User: The target is the SAV-6107-like HEPN domain-containing protein from unclassified Candidatus Rokubacteria.

Target sequence: MRDRLRVVDRSLKDATVTAISDDLRFQTAYEAALQLATIVLAAAGYRSTAQRGHHWVAFEALAEILGPDHREVADYLQQAKDKRHRSHYDAVGEIAESEVKELVVEVRKLKSTVLGWLRQRYPRLAP

Starting nanobody, numbered sequentially: QVQLQESGGGSVQAGGSLRLSCVASGSIFRPLLMDWYRQAPGKQRELVAGISRRGRTAYGDFVKGRFTISRDNAKNTVYLQMDSLKPEDTAVYYCAALVTGRDGELRDYWGHGTQVTVSS

Predicted structure:
Amino acid sequence: MRDRLRVVDRSLKDATVTAISDDLRFQTAYEAALQLATIVLAAAGYRSTAQRGHHWVAFEALAEILGPDHREVADYLQQAKDKRHRSHYDAVGEIAESEVKELVVEVRKLKSTVLGWLRQRYPRLAP
Amino acid sequence: QVQLQESGGGSVQAGGSLRLSCVASGSIFRPLLMDWYRQAPGKQRELVAGISRRGRTAYGDFVKGRFTISRDNAKNTVYLQMDSLKPEDTAVYYCAALVTGRDGELRDYWGHGTQVTVSS
């Protein structure tokens, strides 16, 4: 749990480094989002991500576990997954700096939501 | 405990269609999502299609609009309509379900698979 949160914090910080490309900043913030989703799934007992290790599963399950108020952020992260996929495997759809900044903001919000959820539902696991 | 049974596989010529079914059974069954995966010999298992409890769908990149996932909640069944089949679609197709258990834990269930063979 704490090791994943340290990765989230490092990734969010690294995504603010303007000396590197916006595509790399986006990928780094995206990895933080995936780690937060993984924290929620792990807290809920989900362990078999290697065989179903698709990012769509992580973000869709996140919405179901956190509840309907969080469907919009889950949908947003599914879109970010698609943008990240195109950026890595196809030159179409370059990532703008505004998209990086937006993703960083949304992942910071998600971090606050996940920490609050952990404190309420699984207080032993919360930092 | 949850059991998944696939059906509808078989052999078909390129350009043909098949409809796969996956029936879920168990004393209490409320899947968060149900997916189809496929595995060809010597290859890694890959996502074909998924559908969540709220109706959101996802498809593997290779599908390119040829397959459609749907569900019938009254029958605890998901379907995969596969059109415009290609020899590259030859694989064992597995149904999977992600389920919240009575203890609140997420559990992953897999069917035994159904063979799909597409000949040129």
């Amino acid at each position: 749990m704490r090791d994943r949160l340290r990765v989230v914090d490092r990734s969010l910080k690294d995504a603010t480094v303007t000396a590197i490309s916006d595509d790399l900043r986006f990928q780094t913030a995206y990895e933080a989002a995936l780690q937060l989703a993984t924290i929620v799934l792990a807290a809920a007992g989900y362990r078999s991500t290697a065989q179903r290790g698709h990012h769509w599963v992580a973000f869709e399950a996140l919405a179901e576990i956190l509840g309907p108020d969080h469907r919009e952020v889950a949908d947003y992260l599914q879109q970010a997954k698609d943008k990240r996929h195109r950026s890595h495997y196809d030159a179409v759809g370059e990532i703008a700096e505004s998209e990086v900044k937006e993703l960083v903001v949304e992942v910071r919000k998600l971090k606050s939501t996940v920490l609050g959820w952990l404190r309420q539902r699984y207080p032993r696991l919360a930092p | 405990q949850v059991q998944l049974q696939e059906s509808g596989g078989g052999s078909v010529q390129a350009g043909g269609s098949l409809r796969l079914s996956c029936v879920a059974s168990g004393s209490i069954f409320r899947p968060l999502l149900m997916d189809w995966y496929r595995q060809a010999p010597g290859k890694q298992r890959e996502l074909v299609a998924g559908i969540s409890r709220r109706g959101r769908t996802a498809y593997g990149d290779f599908v390119k609009g040829r397959f459609t996932i749907s569900r019938d909640n009254a029958k605890n069944t998901v379907y995969l309509q596969m059109d415009s089949l290609k020899p590259e679609d030859t694989a064992v197709y597995y149904c999977a379900a992600l389920v919240t258990g009575r203890d609140g834990e997420l559990r992953d269930y897999w069917g035994h698979g159904t063979q799909v063979t597409v000949s040129s």

All structures and outcomes here are computed, with no experimental confirmation.

True or false: the binder mutation G104I is predicted to outperform the starting sequence.

Expert: False, the two are predicted to tie, so G104 stays. This CDR3 glycine only grazes target A44. Isoleucine rests against target I65, but that extra hydrophobic contact brings no clear benefit.

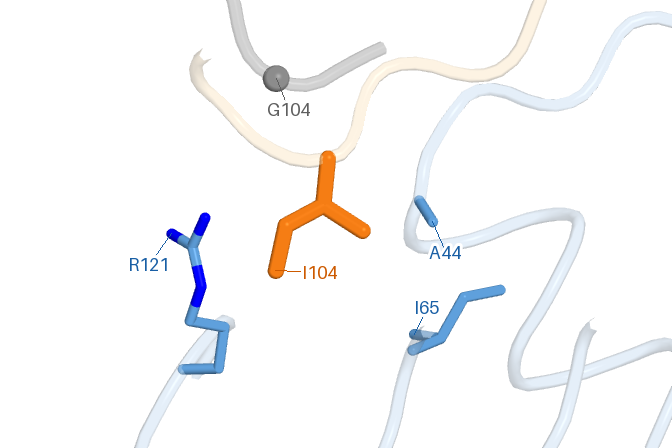
G104I with target A44, I65 and R121, showing the old residue in gray, the new in orange and the target's in blue. Only one of the repeated predictions is pictured each time, with dashes for its possible hydrogen bonds; the text goes by what most predictions agree on, which may be fewer bonds.

User: Is T100L an upgrade for binding?

Expert: Yes, it's a predicted upgrade, and this design becomes the parent sequence. In CDR3, T100 has no lasting contact, whereas leucine lies against target I65. Binder L106 also gains contact with target L41, suggesting better coverage of this hydrophobic patch.

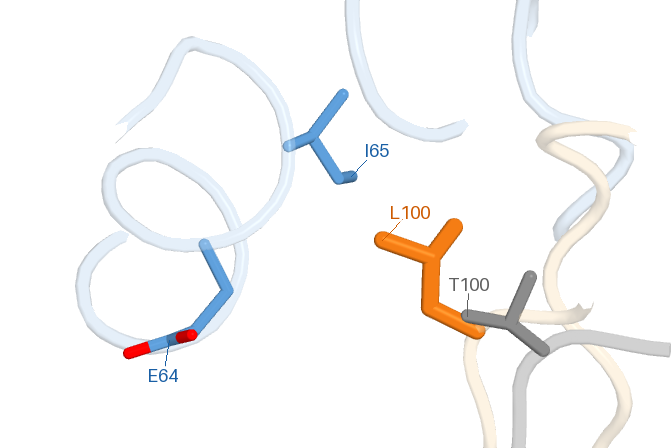
T100L with target E64 and I65.

User: Are R54Q, R56H and L106V together likely to strengthen binding?

Expert: No, they are predicted to weaken it greatly. Both CDR2 arginines lose salt bridges to target E60 and D75, leaving glutamine hydrogen-bonded to target E64 and histidine to E60. In CDR3, V106 keeps its backbone hydrogen bond to target A44 but no longer reaches target L41. Lost charge pairing plausibly contributes, though the effects cannot be separated.

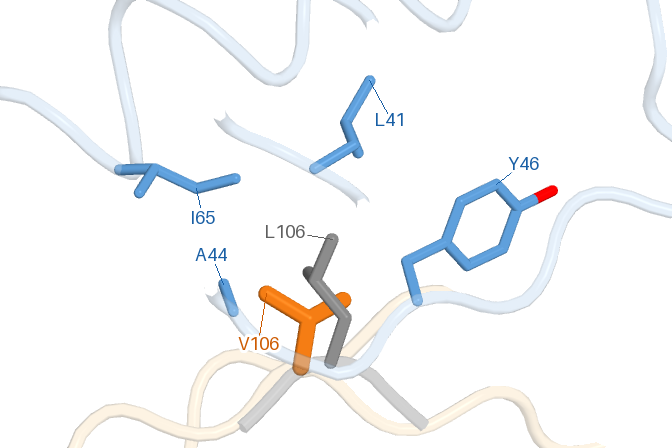
L106V with target L41, A44, Y46 and I65.

User: Does R54A alone make a stronger binder than the parent sequence?

Expert: No, it is predicted to be weaker. Alanine gives up the salt bridges to target E60 and D75. It removes one positive charge near target R71, but binder R56 now sits close to that residue, possibly offsetting the relief.

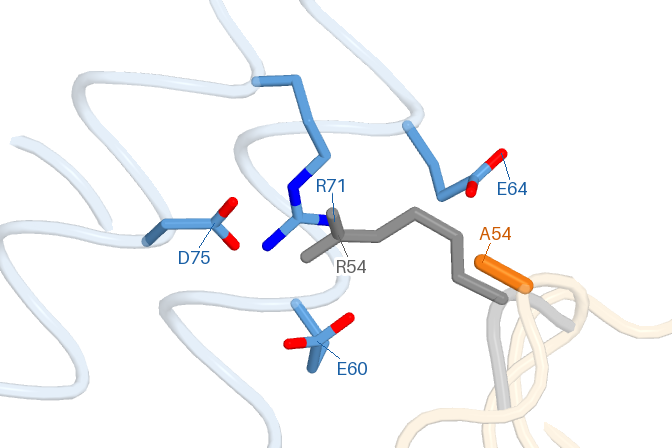
R54A with target E60, E64, R71 and D75.

User: True or false: a design with L32W, G104R and D108Y would outperform the parent sequence.

Expert: False, it is predicted to underperform badly. W32 in CDR1 adds contact with target E60, but R104 brings a like charge beside target R121. Binder positions 98 and 108 both lose their packing against target Y46, and binder L106 loses its backbone bond to target A44. CDR3 appears unsettled, though no single mutation can be blamed.

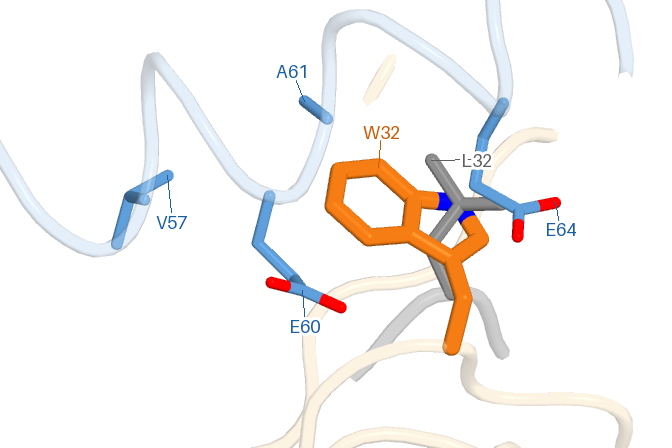
L32W with target V57, E60, A61 and E64.

User: Is L32R an upgrade over the parent sequence?

Expert: No, it's a large predicted downgrade. Leucine sits against target A61 and E64, while the arginine design cannot be placed reliably, so its contacts are unknown. A long, charged side chain may fit poorly against this helix, despite the nearby glutamate.

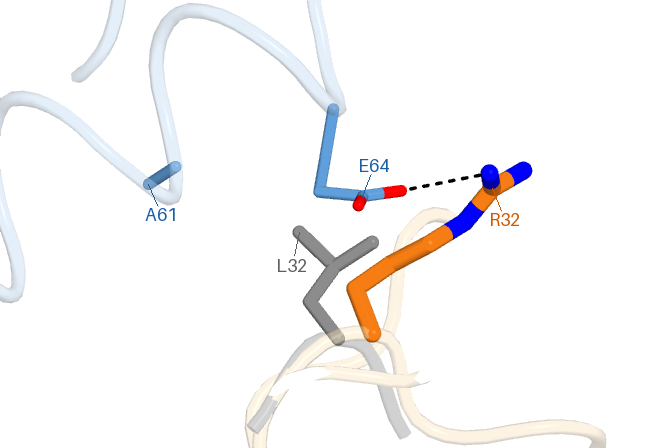
L32R with target A61 and E64.

User: Is L32V likely to strengthen binding?

Expert: Yes, the predictions favor it, and V32 joins the parent sequence. Valine keeps the contacts with target A61 and E64, and binder L100 now reaches E64 too. The smaller side chain may let CDR1 and CDR3 settle together against the helix.

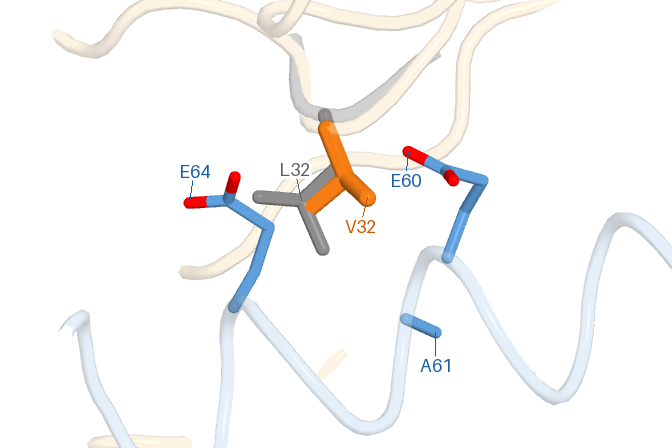
L32V with target E60, A61 and E64.

User: Is the R53S design a stronger binder than the parent sequence?

Expert: No, it is predicted to be about equivalent, so R53 stays. This CDR2 residue's salt bridge to target E64 becomes a hydrogen bond, and binder L100 loses contact with E64. A neutral polar partner seems sufficient here.

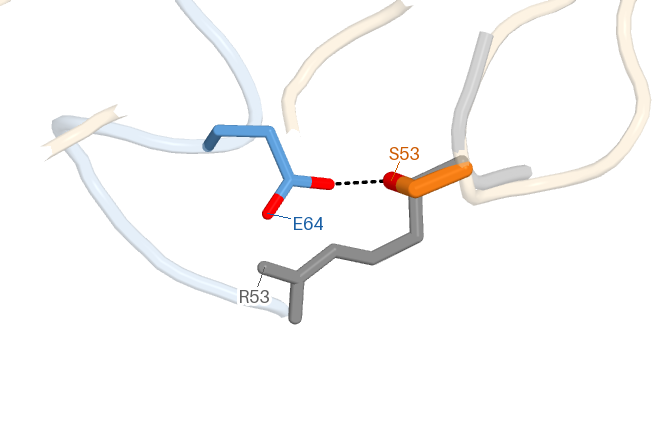
R53S with target E64.

User: True or false: combining L33F, D35I and L106A would beat the parent sequence.

Expert: False, it is expected to underperform. In CDR1, F33 keeps leucine's contacts with target W56 and V57, while I35 trades a salt bridge to target R52 for contact with W56. Binder A106 retains its backbone bond but falls short of target L41 and I65, and framework Y37 leaves target R52 and H54. Any of these losses could matter.

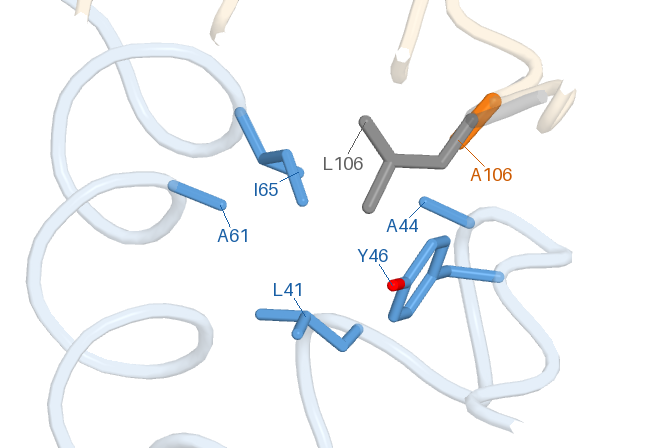
L106A with target L41, A44, Y46, A61 and I65.

User: Is D35Y alone an upgrade?

Expert: No, it's a steep predicted downgrade. Tyrosine forfeits the salt bridge to target R52 and finds no stable partner. Binder Y37 also loses R52, while binder S52 and R54 lose their polar bonds to target E60. Replacing a small acid with a bulky ring apparently disturbs the wider interface.

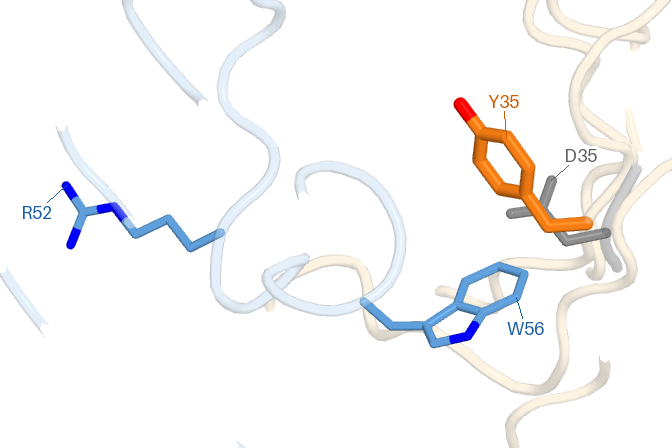
D35Y with target R52 and W56.

User: Is T57I likely to strengthen binding?

Expert: No, it is predicted to be neutral, and T57 stays. Neither side chain at this CDR2 position consistently touches the target, which probably explains the tie.

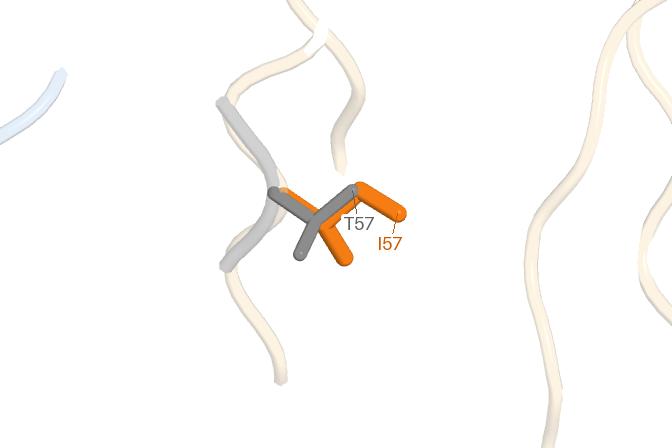
T57I, with no target residue near enough to draw.

User: Do D35M, R54Y and R56L make a stronger binder than the parent sequence?

Expert: No, a weaker one, by prediction. M35 touches target V57 instead of pairing with target R52. Binder Y54 and L56 merely brush the surface where the arginines bridge to target E60 and D75. Uncharged replacements seem collectively ill suited to these charged patches.

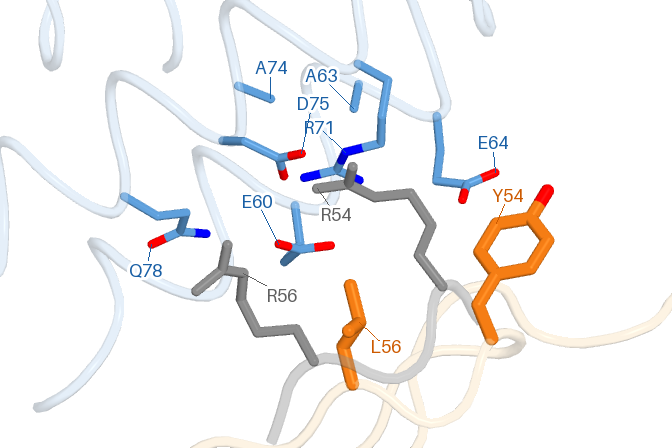
R56L and R54Y with target E60, E64, R71, D75 and Q78.

User: True or false: L33S, L100F and D103S together would outperform the parent sequence.

Expert: False, the modelled design underperforms. S33 keeps target W56 but loses target V57, and F100 meets the same residues as leucine. S103 in CDR3 loses a backbone hydrogen bond to target R121. Placing a polar serine against a hydrophobic surface may cost something, but no mutation is isolated.

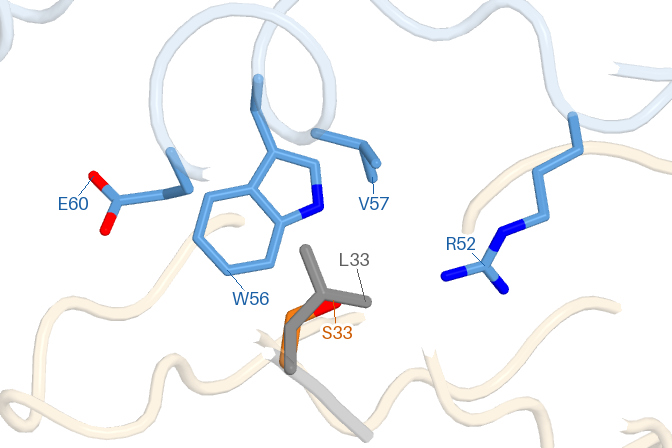
L33S with target R52, W56, V57 and E60.

User: Is the combination of L33V, R54A and E105R an upgrade?

Expert: Yes, it's a predicted upgrade, and all three enter the parent sequence. V33 keeps target W56 but loses target V57, A54 gives up its salt bridges, and R105 in CDR3 rests on target A44, which glutamate only skims. Binder Y37 gains a hydrogen bond to the target Q51 backbone, while binder R53 and R56 add packing against target E64 and W56, respectively. Since R54A alone fares worse in an earlier parent sequence, its effect may be offset or depend on context.

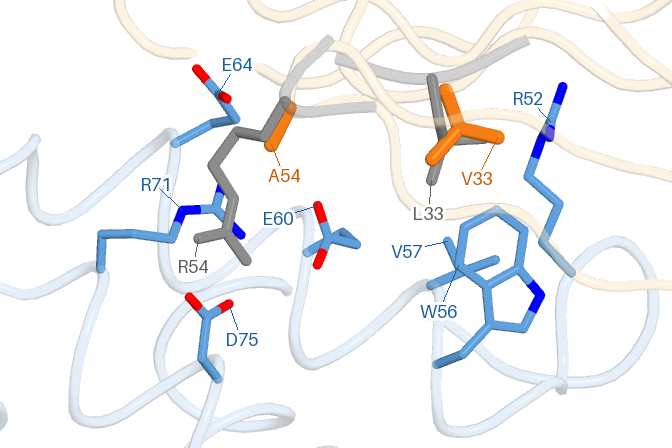
R54A and L33V with target W56, V57, E60, R71 and D75.

User: Are R30S, R53S and A58K likely to strengthen binding?

Expert: No, they are expected to weaken it, so the parent sequence stands. R30 in CDR1 and R53 both lose salt bridges to target E64, leaving a hydrogen bond from S53. K58 in CDR2 still touches target W56 but puts positive charge near target K81. R53S alone ties earlier, so losing both bridges or adding repulsion may be responsible.

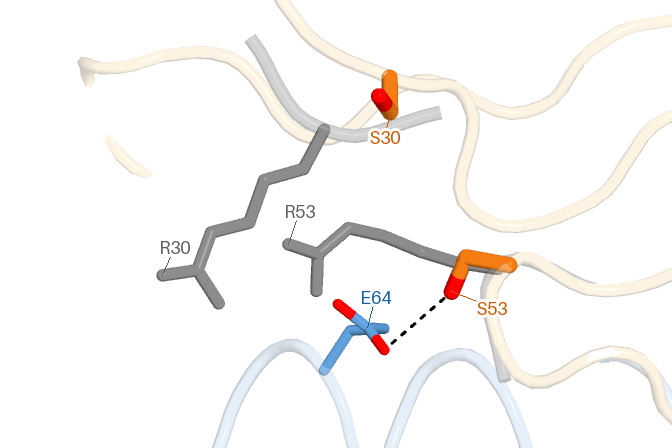
R53S and R30S with target E64.

User: Which design is best overall?

Expert: The one carrying L32V, L33V, R54A, T100L and E105R. Its predicted binding is far better than the starting nanobody's, with moderate confidence in the modelled interface.

Final sequence: QVQLQESGGGSVQAGGSLRLSCVASGSIFRPVVMDWYRQAPGKQRELVAGISRAGRTAYGDFVKGRFTISRDNAKNTVYLQMDSLKPEDTAVYYCAALVLGRDGRLRDYWGHGTQVTVSS

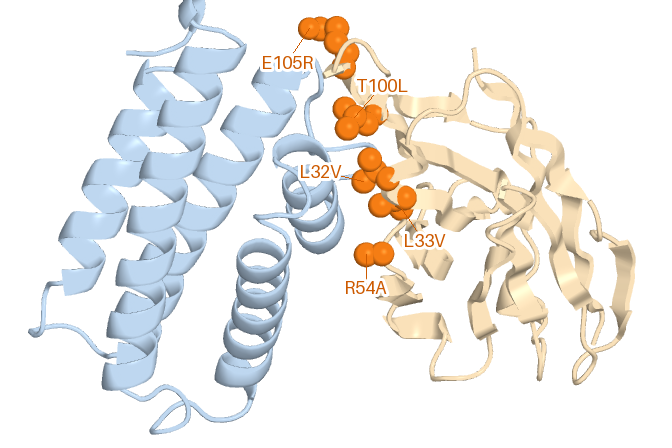
The final complex, with the target pale blue, the binder pale orange and the mutated side chains as orange spheres.

User: What does this target want from a binder?

Expert: The predictions favor complementary charges: binder D35 and D108 against target R52, binder R56 against target E60 and D75, and binder R30 and R53 against target E64, although serine can stand in at 53.

They also favor aliphatic side chains of suitable size. Binder V32 fits against target A61 and E64, and V33 against target W56. Binder leucines 98, 100 and 106 cover the patch around target L41, Y46 and I65, with a backbone bond from 106 to target A44.

They argue against arginine at binder position 32 and tyrosine at 35. More tentatively, since these mutations come in combinations, avoid replacing binder R56, shortening binder L106 or adding positive charge beside target K81 or R121.